# Designing a minibinder for Thermincola Prp

The target was the ribosomal processing cysteine protease Prp from Thermincola.

Target sequence: MINVDVFYNNLGQVIGFEAKGHGLGPDRIEKYDLICCAVSVLTITTANGITDYLQVQPAELSVDDGWLRLVLPTAPDGSLALDDWRKGQIDALLGSMVMGLEELVRDYGDYVQLKKRRWTS

Starting binder sequence: MSDLEVIKKAIKVIKETATDEEVRKKAEKVEEILDGMEDDSIPPSILLARQVLMIMHAVANGDDKKAIEKIEALIEFLKSIQ

Structure prediction before any mutation:
Amino acid sequence: MINVDVFYNNLGQVIGFEAKGHGLGPDRIEKYDLICCAVSVLTITTANGITDYLQVQPAELSVDDGWLRLVLPTAPDGSLALDDWRKGQIDALLGSMVMGLEELVRDYGDYVQLKKRRWTS
Amino acid sequence: MSDLEVIKKAIKVIKETATDEEVRKKAEKVEEILDGMEDDSIPPSILLARQVLMIMHAVANGDDKKAIEKIEALIEFLKSIQ
Repeated sequence: MINVDVFYNNLGQVIGFEAKGHGLGPDRIEKYDLICCAVSVLTITTANGITDYLQVQPAELSVDDGWLRLVLPTAPDGSLALDDWRKGQIDALLGSMVMGLEELVRDYGDYVQLKKRRWTS
Repeated sequence: MSDLEVIKKAIKVIKETATDEEVRKKAEKVEEILDGMEDDSIPPSILLARQVLMIMHAVANGDDKKAIEKIEALIEFLKSIQ
């Protein structure tokens, strides 16, 4: 089971996510491997878009086989600690990632679960 | 992992999982094109990610005609940015 948590602040903005179980393990289940790769493509390209393209330093970034966690820098009030232009770009990137993950959950809910979480810092 | 690396890995899984010979052959063509590319020649990765997702969806559903169609669209896209 692939689990993705998406973290929202009190303004309804996505401020991070954590994906687990999307690694290609020793057990080769053909459809599972496809879904793992789909989650990997969506999450890794989104993370790289934030870090490499937008040059944003995350507050948290953890990467391991089958584990990716990215949390954006926030102010004490929970708002993103970024300029407005980067906030808009990140909202588009993370919004597109969430749309893609929701499509996977709709069609492959036996393999992928998506949960929306309130971020409490 | 770079965007090129994750996309190459995804195409390899598509090739290894697809049962239809034409789907596998088209996936090999994508691999050849990607092998000739540099990490910094990749377009905005969100477009590539969505195209790869559509291919994976078609392969997972056993819809070989759609998989071929989406792979051919990816090939044309990759050629347009070379």

All structures and binding effects described here, however plausible, were computed and not measured.

## Round 1: A10→W

The substitution A10→W ranked far worse than the starting design, the first reference. In the binder's first helix, A10 had only grazed target C37 and V41. With tryptophan, no reliable complex was predicted, perhaps because the indole ring had too little room.

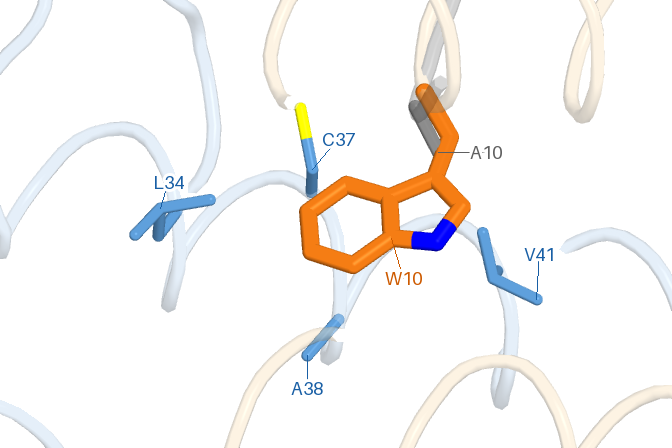
A10→W near target L34, C37, A38 and V41, with the old side chain gray, the new one orange and target residues blue. The close-ups each come from a single predicted structure, whose polar contacts are dashed; the text follows the consensus of the predictions, so the two can differ.

## Round 2: D3→Y and A60→R

Together, D3→Y and A60→R scored far below the reference. Binder D3 had touched target T45 and hydrogen-bonded to N48, while A60, in the third helix, lay against target K31 and Y108. The variant's placement was uncertain, so contacts could not show which larger side chain was responsible.

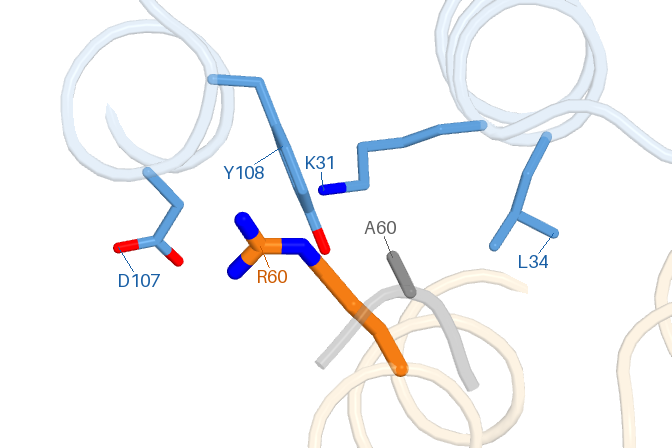
A60→R with target K31, L34, D107 and Y108.

## Round 3: D3→N and H57→M

D3→N with H57→M outperformed the reference in silico, and both were carried forward. Binder N3 preserved the aspartate's contacts without its charge. In the third helix, M57 gave up histidine's hydrogen bond to target D107 but lay against L104, D107 and Y108, with a backbone hydrogen bond to Y108. A flexible, nonpolar chain may suit that surface, though neither substitution was tested alone.

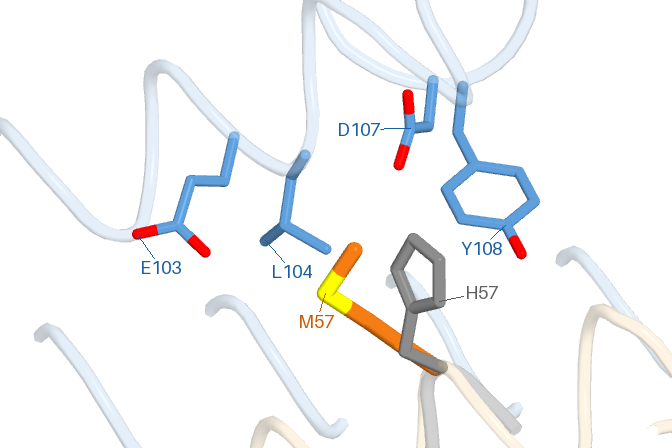
H57→M with target E103, L104, D107 and Y108.

## Round 4: I7→Y

I7→Y ranked better and became part of the reference. Isoleucine at this first-helix position had made no lasting target contact, whereas tyrosine reached target T45. Elsewhere, binder M56 gained contact with target V41, and binder N61 formed a backbone hydrogen bond to target Y108. The longer aromatic side chain probably covered surface that isoleucine could not.

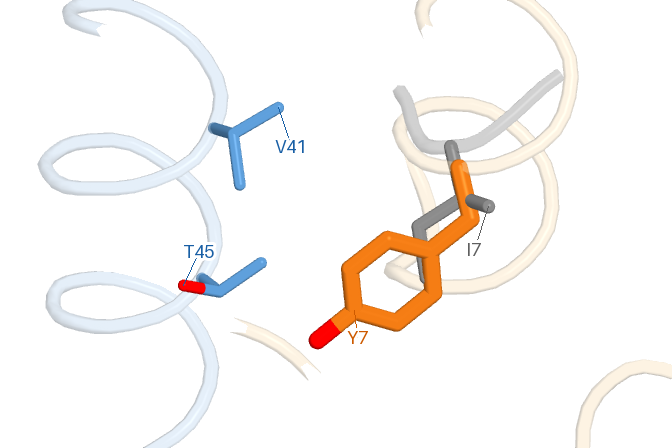
I7→Y with target V41 and T45.

## Round 5: N3→L

With N3→L, the design scored far below the reference. Leucine touched target I44, T45 and N48 but could not replace asparagine's hydrogen bond to N48. Binder M1 also lost its backbone hydrogen bond to that residue, and Y7 shifted from target T45 to V41. Polar pairing seemed to matter more here than added nonpolar contact.

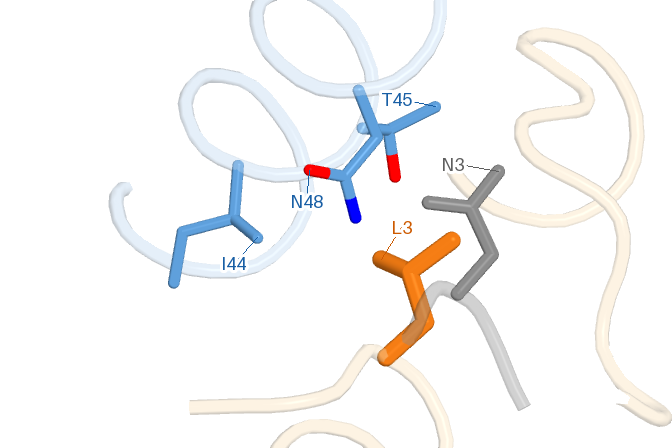
N3→L with target I44, T45 and N48.

## Round 6: Y7→D and A49→D

The pair Y7→D and A49→D underperformed by a wide margin in silico. Binder D7 lost the tyrosine's contact with target T45. In the third helix, D49 hydrogen-bonded to T45, where alanine had only brushed V41 and T45. Losing the ring, partly burying a carboxylate, or both could have outweighed the new bond.

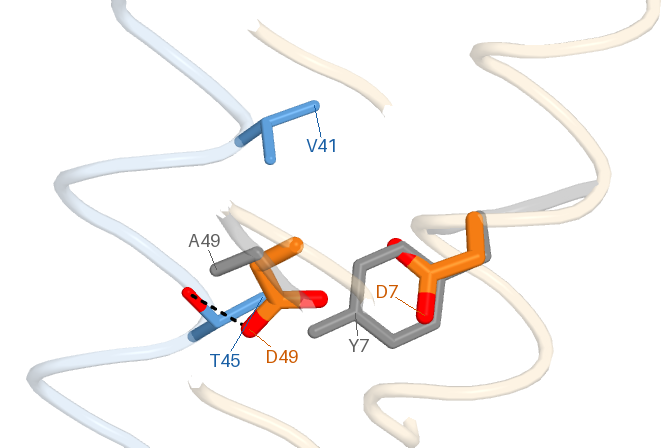
A49→D and Y7→D with target V41 and T45.

## Round 7: M57→R

M57→R ranked worse than the reference. Methionine had rested against target E103, L104 and D107, whereas arginine formed salt bridges with E103 and D107 and no longer touched L104. Exposed salt bridges compete with water, and these may not have repaid the lost hydrophobic contact.

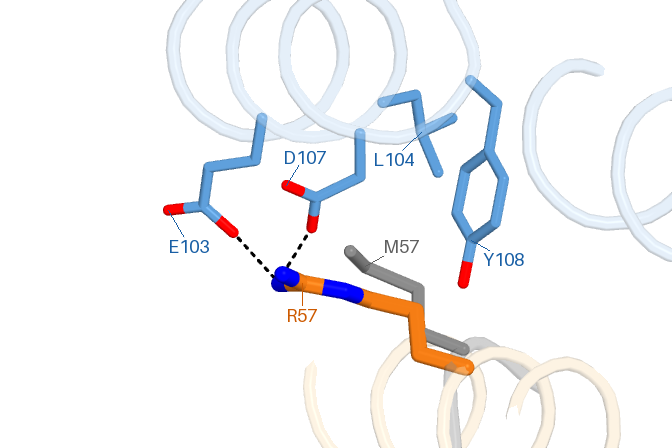
M57→R with target E103, L104, D107 and Y108.

## Round 8: N3→K and V6→Y

Combining N3→K and V6→Y scored far below the reference. Binder N3 had hydrogen-bonded to target N48, and V6, a helical turn away, had fitted against target V41 and I44. The variant gave no dependable binding geometry. Disrupted polar pairing and crowding by tyrosine were both possible causes.

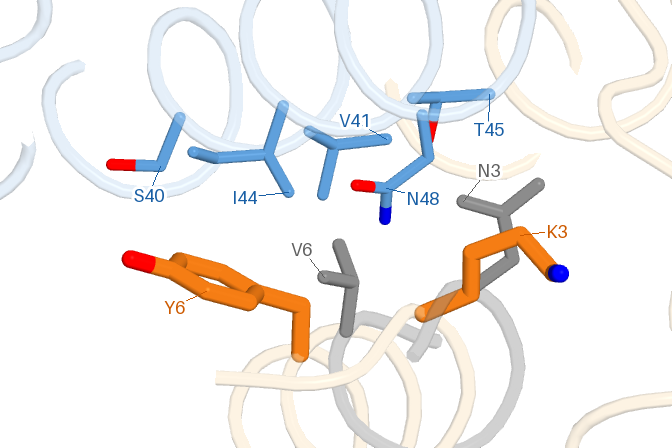
V6→Y and N3→K with target S40, V41, I44, T45 and N48.

## Round 9: I46→V and N61→D

I46→V with N61→D ranked about level with the reference, which stayed unchanged. In the binder's third helix, the shorter V46 retained target L93 and S96 but lost A92. Binder D61 still hydrogen-bonded to target Y108, although the backbone bond disappeared. These conservative substitutions appeared tolerable together.

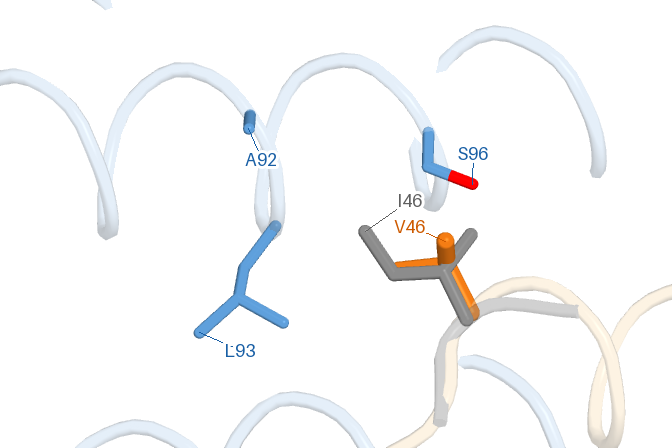
I46→V with target A92, L93 and S96.

## Round 10: A10→M

A10→M underperformed badly in silico. Methionine pressed against target V41, which alanine had scarcely reached, while binder R50 lost contact with target M99 and binder N61 lost its backbone bond to target Y108. Taken with the tryptophan result, this suggested that bulk at position 10 disturbed the seating of the helices.

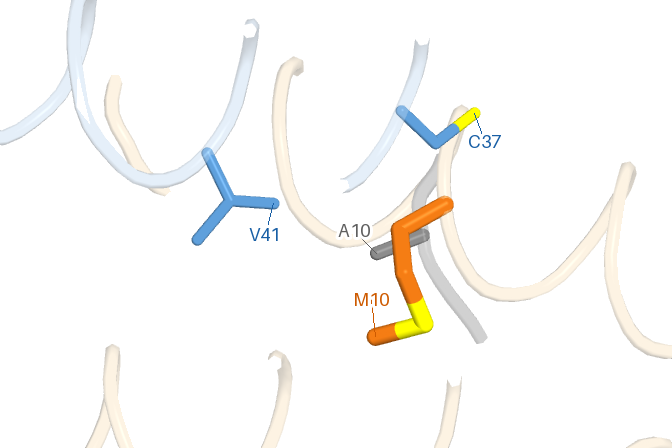
A10→M with target C37 and V41.

## Round 11: A49→S and V52→L

A49→S and V52→L together scored on a par with the reference and were not retained. Binder S49 added a hydrogen bond to target T45, while L52, in the same helix, lost valine's contact with target V41. The effects may have cancelled, or both may have been small.

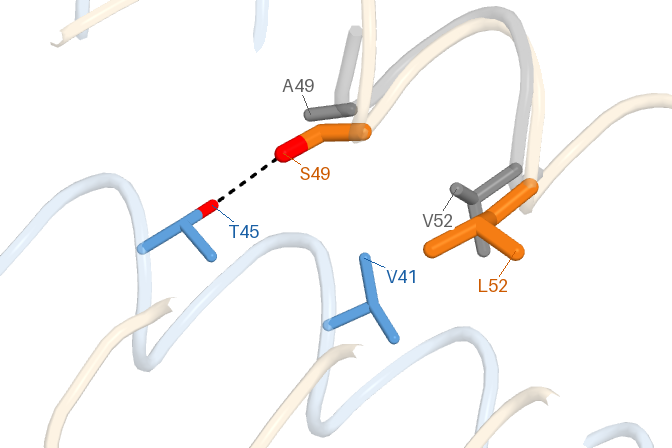
A49→S and V52→L with target V41 and T45.

## Round 12: A60→V

A60→V ranked worse. Alanine had touched target Y108 and made a backbone hydrogen bond to K31. Valine contacted K31, L34 and Y108, but that bond was lost, as was the backbone bond between binder N61 and target Y108. The branched side chain probably hindered the close approach of this end of the helix.

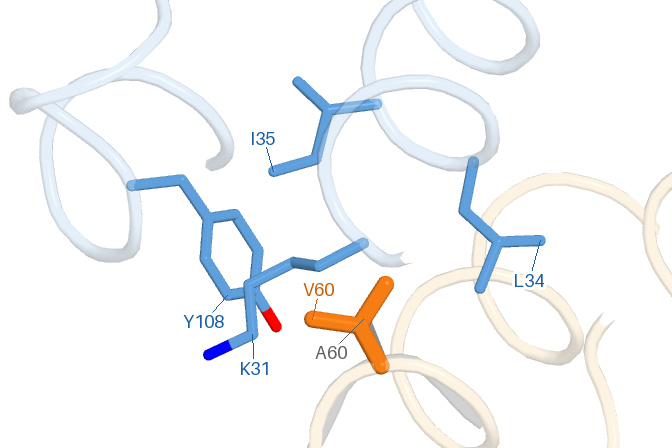
A60→V with target K31, L34, I35 and Y108.

## Round 13: V6→A and N61→H

The design carrying V6→A and N61→H scored far below the reference. Binder A6 kept target I44 but no longer reached V41, and binder N3 and Y7 both lost target T45. Binder H61 hydrogen-bonded to target Y108 without the former backbone bond. An underfilled site at position 6 was plausible, but the histidine could also have contributed.

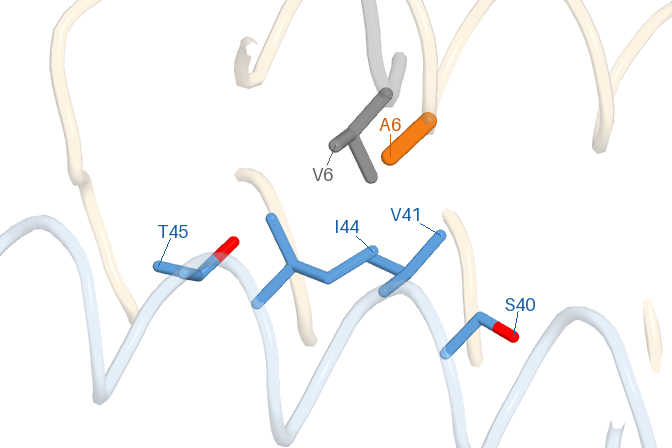
V6→A with target S40, V41, I44 and T45.

## Round 14: T17→H and M56→I

T17→H with M56→I outperformed the reference in silico, and both were kept. In the binder's first helix, H17 added target D33 to threonine's contact with L34. In the third, I56 retained target C37 and A38 while exchanging V41 for L34. Fuller coverage around L34 may have helped, though the credit could not be divided.

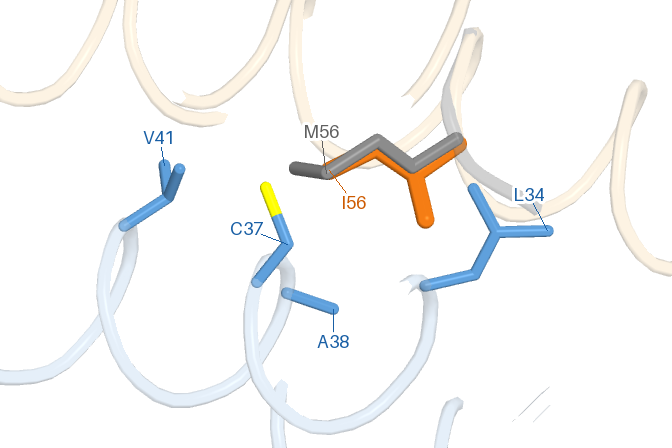
M56→I with target L34, C37, A38 and V41.

## Round 15: Y7→L and A60→V

Y7→L combined with A60→V ranked worse than the new reference. Binder L7 made no persistent target contact, giving up the tyrosine's hold on T45. Binder V60 again touched target K31, L34 and Y108 at the expense of alanine's backbone hydrogen bonds. Valine had already underperformed alone, so leucine's share remained unclear.

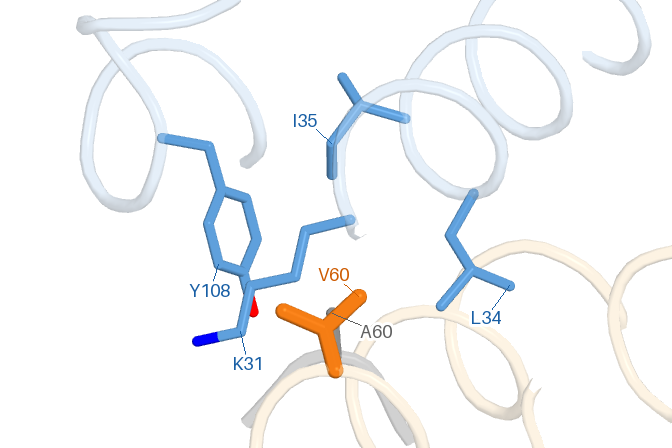
A60→V with target K31, L34, I35 and Y108.

## Round 16: M1→W and V59→M

M1→W with V59→M scored far below the reference. At the binder's N-terminus, W1 kept the backbone bond to target N48 and added contact with I44. In the third helix, M59 settled against target L34, which valine had only skimmed. Binder N3 lost target T45 and binder P44 lost target Y53, hinting at a shifted fit, but the contacts did not clearly explain so large a drop.

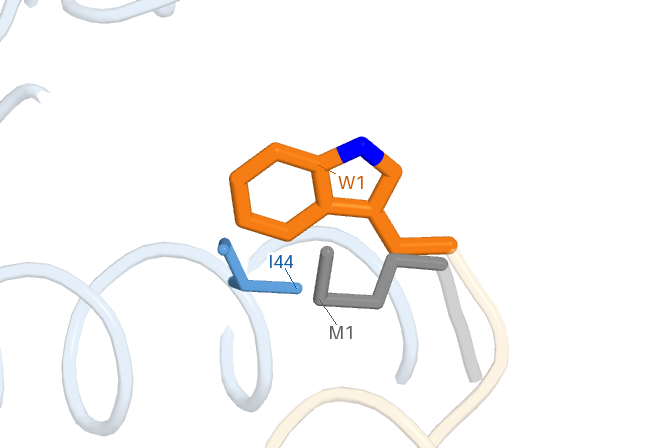
M1→W with target I44.

## What the target wants from a binder

The best design came from round 14 and carried D3→N, I7→Y, T17→H, M56→I and H57→M. It ranked far better than the starting design, with a confidently predicted interface.

Final binder sequence: MSNLEVYKKAIKVIKEHATDEEVRKKAEKVEEILDGMEDDSIPPSILLARQVLMIIMAVANGDDKKAIEKIEALIEFLKSIQ

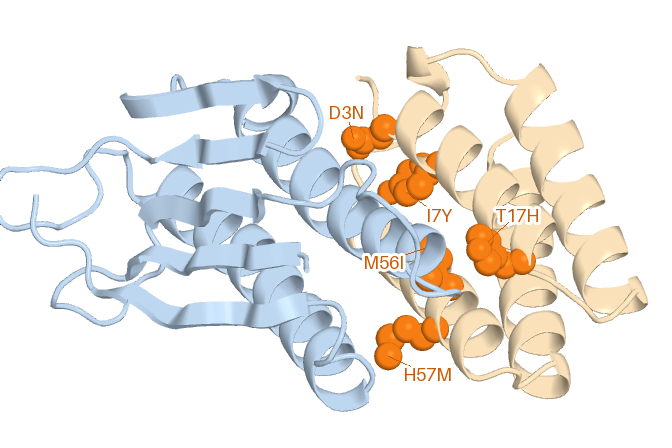
The final complex, with the target pale blue, the binder pale orange and side chains that differ from the start as orange spheres.

The predictions favored two binder helices laid along the target helix running from D33 to N48. On the binder's first helix, they favored a compact polar residue at position 3 to pair with target N48, valine at 6 against target V41 and I44, and tyrosine at 7 reaching target T45. Binder V13 and H17 covered target D33 and L34, with the support for histidine coming only from a paired substitution.

On the third helix, the favored design used nonpolar side chains: isoleucine or possibly valine at 46 against target L93 and S96, L53 against target L42, and I56 against target L34, C37 and A38. Methionine was preferred to arginine at 57, beside target L104. Binder R50 supplied a salt bridge to target E103, and binder N61 hydrogen-bonded to target Y108, although position 50 was never varied.

The predictions favored keeping alanine at binder positions 10 and 60, where every enlargement tried ranked worse. They also argued against trading the polar group at position 3 for leucine, or accepting new contacts at the cost of the hydrogen bonds to target N48, K31 and Y108.